# Designing a nanobody against a Planococcaceae CDI immunity protein

The target is a CDI immunity protein domain-containing protein from Planococcaceae.

Target sequence: MNLAEKLQIPQELTPMYDYFSFIMKGPILFLGAMRSFSQNEGYSVDYHNCEFSNEMHPLEEDYFEDGIRFSIDISHAYESEVIVSLDTFYKYLSRACTFYLEIHPDDSEEIKKLLEKIRLNLNINETN

Starting nanobody, numbered sequentially along the chain: QVQLVESGGGLVQAEGSLRLSCLVSGDVSSQRPMGWYRQAPGKQREFVARITGLTYTKYADSVRGRFTISKDNSKKTLYLQMGSLQPEDTAVYYCRLAAGRDYWGQGTQVTVSS

All structures here are computer models, and every effect on binding is predicted from them rather than measured.

## Trial 1

What happens to binding when the starting nanobody, our first parent, receives P33A, R96A and D102S?

Prediction: It likely drops sharply. In the parent, P33 in CDR1 rests against target E55, while R96 in CDR3 hydrogen-bonds to that residue's backbone, packs against target H57 and forms a salt bridge with target E60. Binder D102 only grazes the target. The variant has no reliable pose, plausibly because it loses the arginine's contacts.

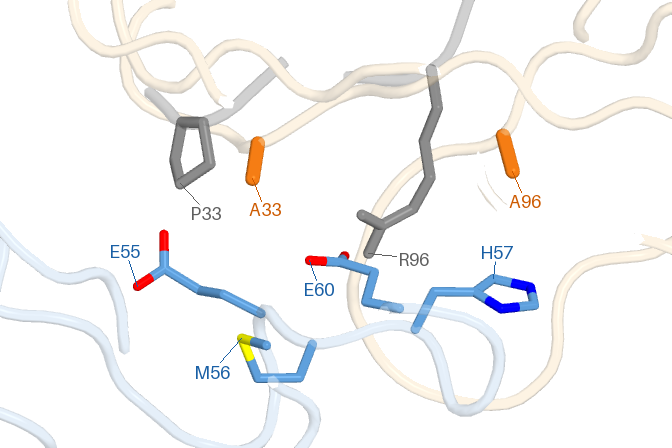
R96A and P33A, with old side chains gray, new ones orange, and target E55, H57 and E60 blue. Throughout, dashed lines are the polar contacts of just the one model drawn; some don't hold up in repeat predictions, and the text doesn't count them.

## Trial 2

Do T52E, Y56L and R96Y together improve, impair or maintain binding?

Prediction: They likely impair it severely. In the parent's CDR2, T52 hydrogen-bonds to target E51, and Y56 lies across target N49, E51, S71 and D73. No convincing complex emerges. Added negative charge, the missing ring at 56 and the loss of binder R96 could each contribute.

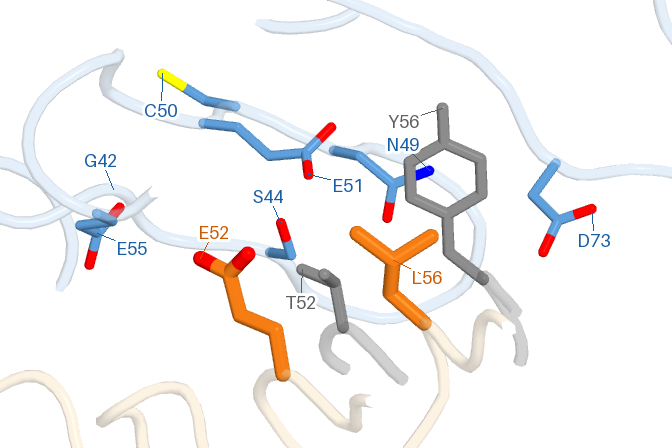
Y56L and T52E near target N49, E51 and D73.

## Trial 3

True or false: the R50S, T52E, A98R variant binds less tightly than the parent?

Prediction: True, much less tightly. The parent's R50 in CDR2 forms salt bridges with target E51, E60 and D62, and its A98 touches target E55. The variant cannot be placed reliably. Removing a positive charge while adding a negative one near target E51 may be the problem.

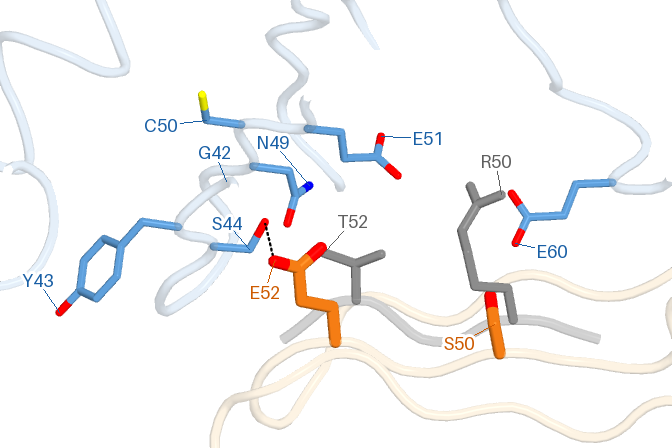
T52E and R50S near target E51 and E60.

## Trial 4

What happens to binding in the K58R, R96N variant?

Prediction: It likely goes down. In CDR2, R58 adds a salt bridge to the lysine's existing contact with target D62, but binder N96 only brushes target H57. Losing the links to target E55 and E60 seems to outweigh the gain, although contacts shift elsewhere too.

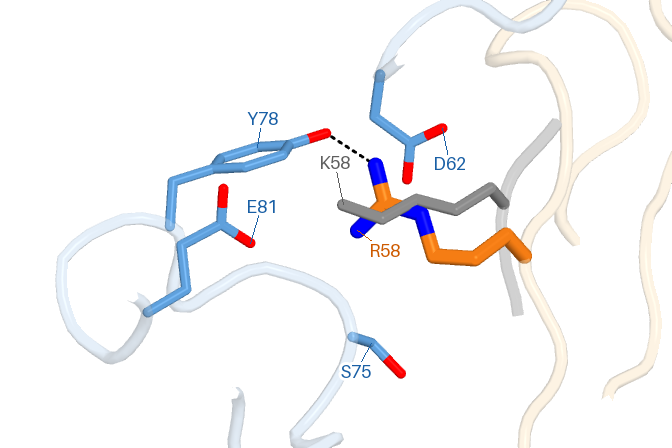
K58R beside target D62 and E81.

## Trial 5

Does K58E improve, impair or maintain binding?

Prediction: It likely impairs it severely. The parent's lysine lies against target D62, and this replacement alone leaves no dependable pose. Repulsion between the new glutamate and the acidic target surface is the natural inference.

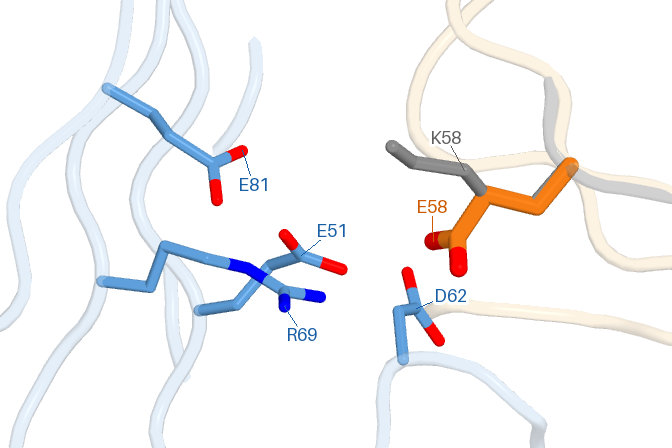
K58E overlaid on the parent's pose, near target E51, D62 and R69.

## Trial 6

True or false: the R96I variant binds less tightly than the parent?

Prediction: True, by a wide margin. Changing R96 alone is enough to leave the binding pose uncertain. Isoleucine offers hydrophobic bulk, but cannot reproduce the salt bridge to target E60 or the hydrogen bond to the backbone of target E55.

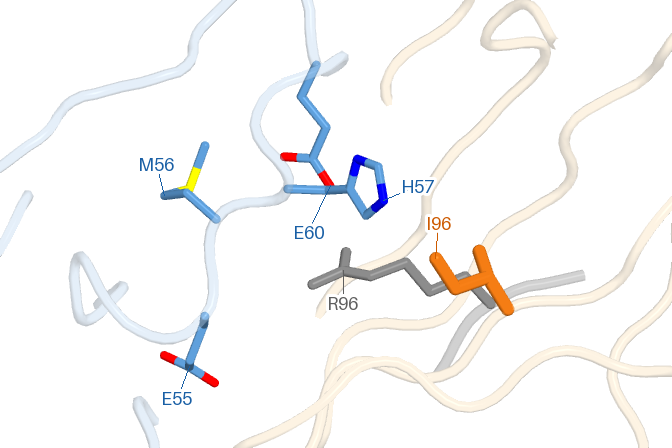
R96I near target E55, H57 and E60.

## Trial 7

What happens to binding with G53H and Y59F?

Prediction: It likely stays put. In CDR2, G53 scarcely reaches the target, whereas H53 hydrogen-bonds to target E55 and the backbones of target G42 and S44. Either ring at 59 just skims target E61. Binder T52 loses its contact with target E51, perhaps offsetting the gains, and the parent is retained.

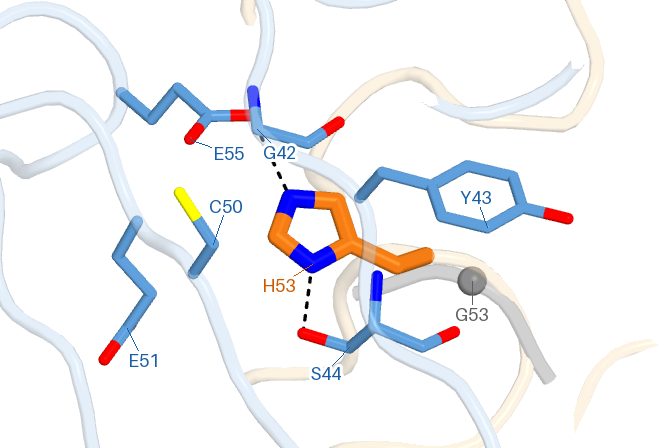
G53H near target G42, S44 and E55, with the parent overlaid on the new pose.

## Trial 8

Do P33R and R96K improve, impair or maintain binding?

Prediction: They likely maintain it. Binder K96 makes only glancing contacts, but R33 forms salt bridges with target E51 and E60 and hydrogen-bonds to the backbone of target E55. The new arginine appears to take over much of the old one's job. Neither replacement is kept.

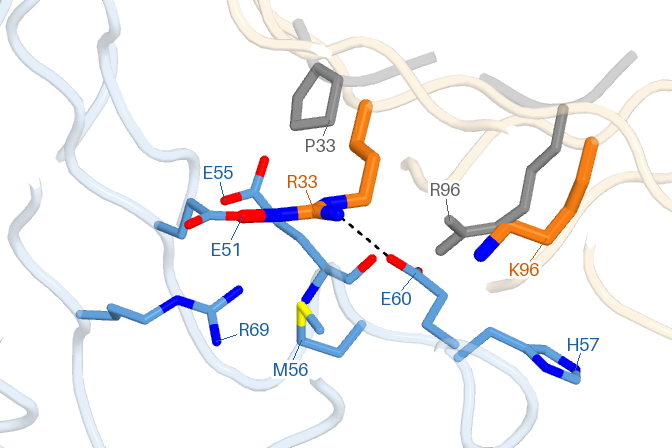
P33R and R96K near target E51, E55 and E60.

## Trial 9

True or false: the T52E, K58R, Y59L variant binds less tightly than the parent?

Prediction: True, it binds less tightly. The parent uses these positions to meet target E51, D62 and, faintly, E61. With no trustworthy pose, the cause is unclear, though glutamate at 52 again brings negative charge to an acidic surface.

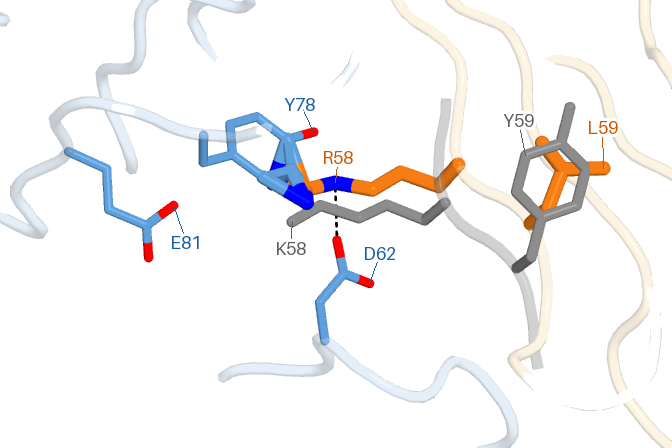
K58R and Y59L near target D62, Y78 and E81.

## Trial 10

What happens to binding in the Q31N, T52R variant?

Prediction: It likely rises sharply. Binder position 52 trades its hydrogen bond to target E51 for a salt bridge with target E55 and a hydrogen bond to the backbone of target G42. In CDR1, where Q31 made only faint contact, N31 packs against target Y43 and hydrogen-bonds to the backbone of target S44.

Arginine's reach and charge seem well suited here, but the two effects cannot be separated. This variant becomes the parent.

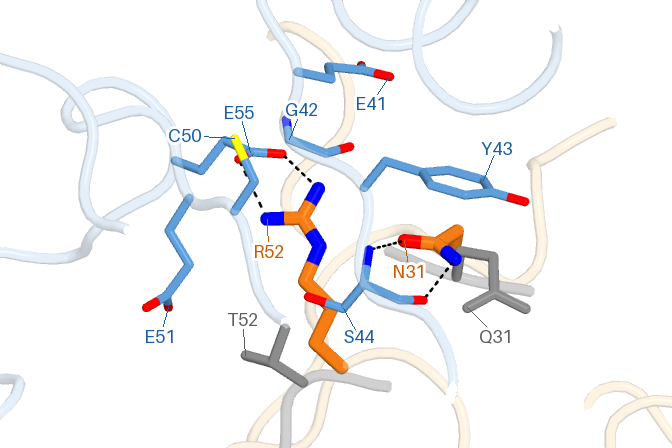
T52R and Q31N near target G42, Y43, S44 and E55.

## Trial 11

Do R32Y and Y56F improve, impair or maintain binding?

Prediction: They likely impair it. In CDR1, R32's salt bridge with target E41 gives way to a hydrogen bond from tyrosine. Binder F56, lacking a hydroxyl, loses the hydrogen bonds to target E51 and S71 and shifts toward target D46, Y47 and H48. Its broader packing apparently cannot cover the combined polar losses.

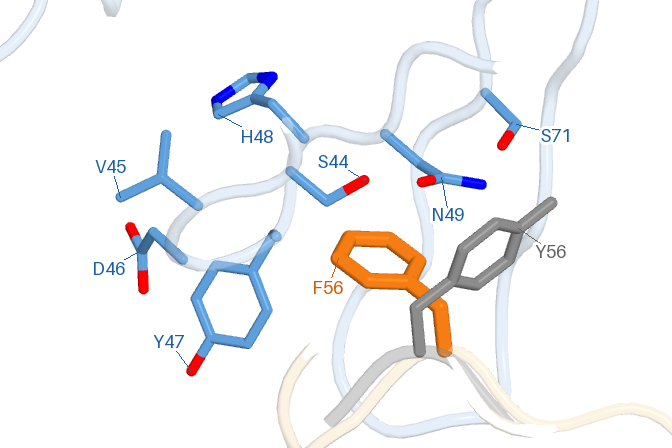
Y56F near target D46, Y47, H48 and N49.

## Trial 12

True or false: the G53I variant binds less tightly than the parent?

Prediction: False, it binds more tightly. The parent's glycine has no consistent contact, while isoleucine settles against target strand residues S44 and V45. Binder T55 also gains contact with target Y47, although binder Y56 loses its hydrogen bond to target S71. The branched side chain probably helps by filling unused space. G53I joins the parent.

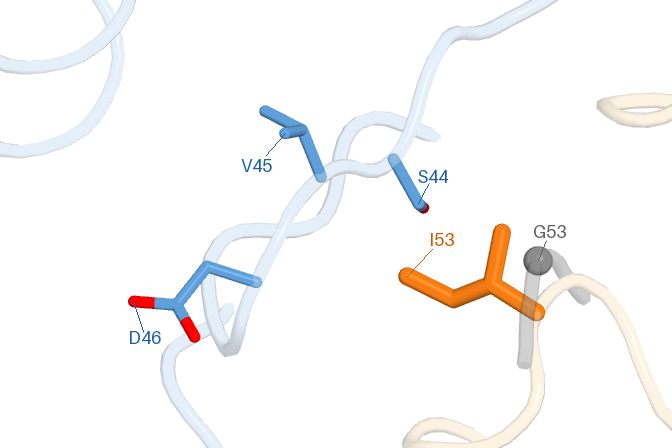
G53I beside target S44, V45 and D46.

## Trial 13

What happens to binding with I53R and Y56F?

Prediction: It likely falls steeply. The pair removes both the isoleucine lying against target S44 and V45 and the hydroxyl bonded to target E51, and no reliable pose remains. Arginine may fit poorly at 53, but its effect is not isolated.

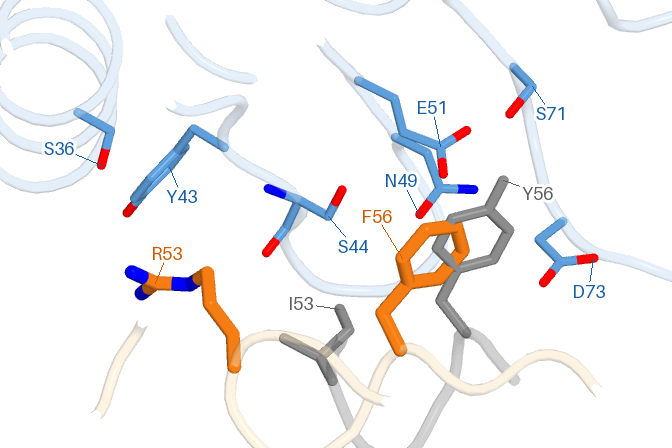
Y56F and I53R near target S44, N49 and E51.

## Trial 14

Do N31Q, R50T and L54E improve, impair or maintain binding?

Prediction: They likely improve it. The restored, longer Q31 keeps asparagine's contacts and also reaches target E41. Nearby, binder S29 and R32 gain hydrogen bonds to target E41 and the target Q39 backbone, respectively. Binder position 54 has no lasting contact before or after.

Binder T50 gives up arginine's salt bridges, but binder K58 gains one with target E51, which may compensate. Removing a positive charge near target R69 could also help. All three replacements enter the parent, their individual contributions unresolved.

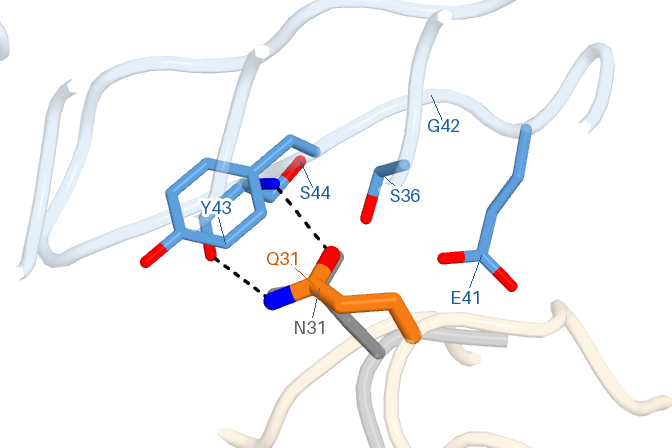
N31Q near target E41, Y43 and S44.

## Trial 15

True or false: the Y56L, K58W variant binds less tightly than the parent?

Prediction: True, far less tightly. The parent's K58 now pairs with target E51, E60 and D62, and its Y56 hydrogen-bonds to target E51. Tryptophan lacks the charge and leucine the hydroxyl, which may explain why no clear binding pose appears.

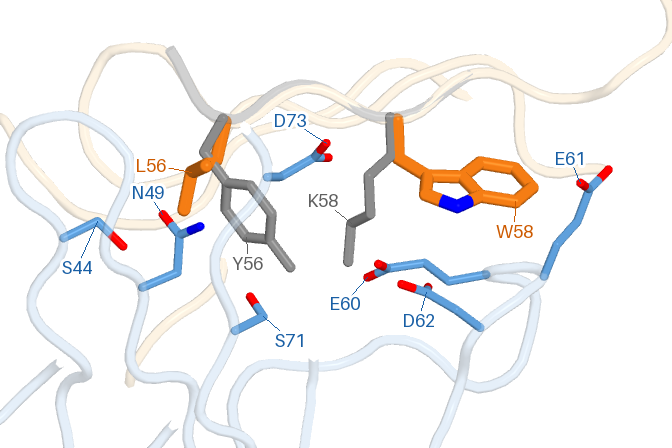
K58W and Y56L overlaid on the parent's pose, near target N49, E60 and D62.

## Trial 16

What happens to binding in the S29I, A98G variant?

Prediction: It likely goes down. In CDR1, I29 loses serine's hydrogen bond to target E41, and binder Q31 and R32 also shed contacts. In CDR3, G98 lacks the methyl group that rested on target E55. Either small side chain may matter.

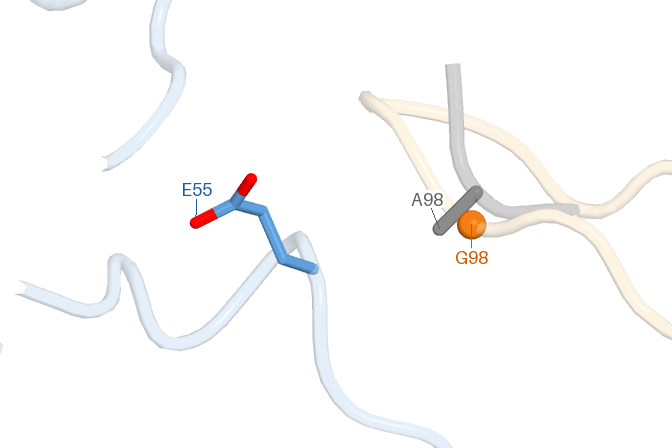
A98G beside target E55.

## Trial 17

Do R32Y and R52L improve, impair or maintain binding?

Prediction: They likely impair it severely. The parent's R32 and R52 form salt bridges with target E41 and E55, respectively, and both hydrogen-bond to the target backbone. The variant cannot be positioned with confidence, consistent with at least one of these arginines being an anchor.

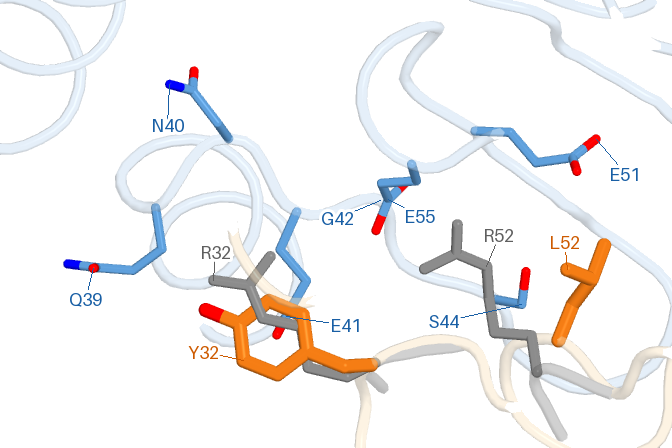
R52L and R32Y overlaid on the parent's pose, near target E41, G42 and E55.

## What this target wants from a binder

The best design comes from trial 14 and is predicted to bind far better than the start, with a confidently modelled interface. It carries R50T, T52R, G53I and L54E, with position 31 back to glutamine.

Final sequence: QVQLVESGGGLVQAEGSLRLSCLVSGDVSSQRPMGWYRQAPGKQREFVATIRIETYTKYADSVRGRFTISKDNSKKTLYLQMGSLQPEDTAVYYCRLAAGRDYWGQGTQVTVSS

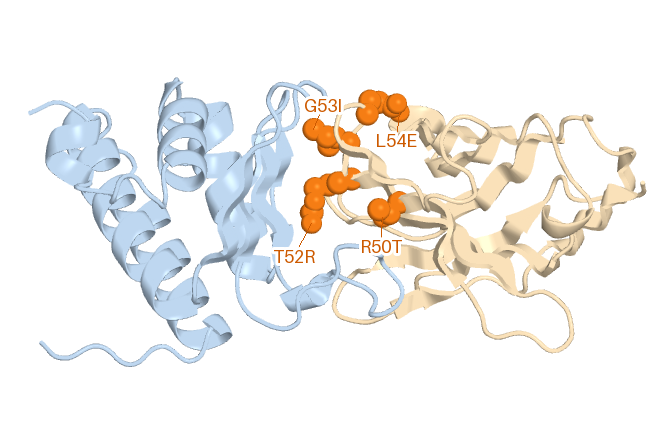
The final complex, with the target pale blue, the binder pale orange and side chains that differ from the start as orange spheres.

The predictions favor long, positive side chains facing the target's acids: binder R32 at target E41, binder R52 at target E55, binder R96 at target E60, and binder K58 among target E51, E60 and D62. Placement seems to matter more than total charge, since the best design does without R50.

Around these charges, the models favor isoleucine at binder position 53 against the target strand, and tyrosine at 56 for both packing and hydrogen bonding. The binder's polar S29 and Q31 engage target E41 and S44, while its compact P33 and A98 rest on target E55. Framework residues Y37, R45, F47 and W104 cover the target loop from H57 to E60, though no trial varies them.

The clearest things to avoid are glutamate at binder position 58 and removing R96 without a substitute for its contacts. The predictions also disfavor glutamate or leucine at 52, tyrosine at 32, arginine at 53, and leucine or phenylalanine at 56, although that evidence comes only from combined replacements.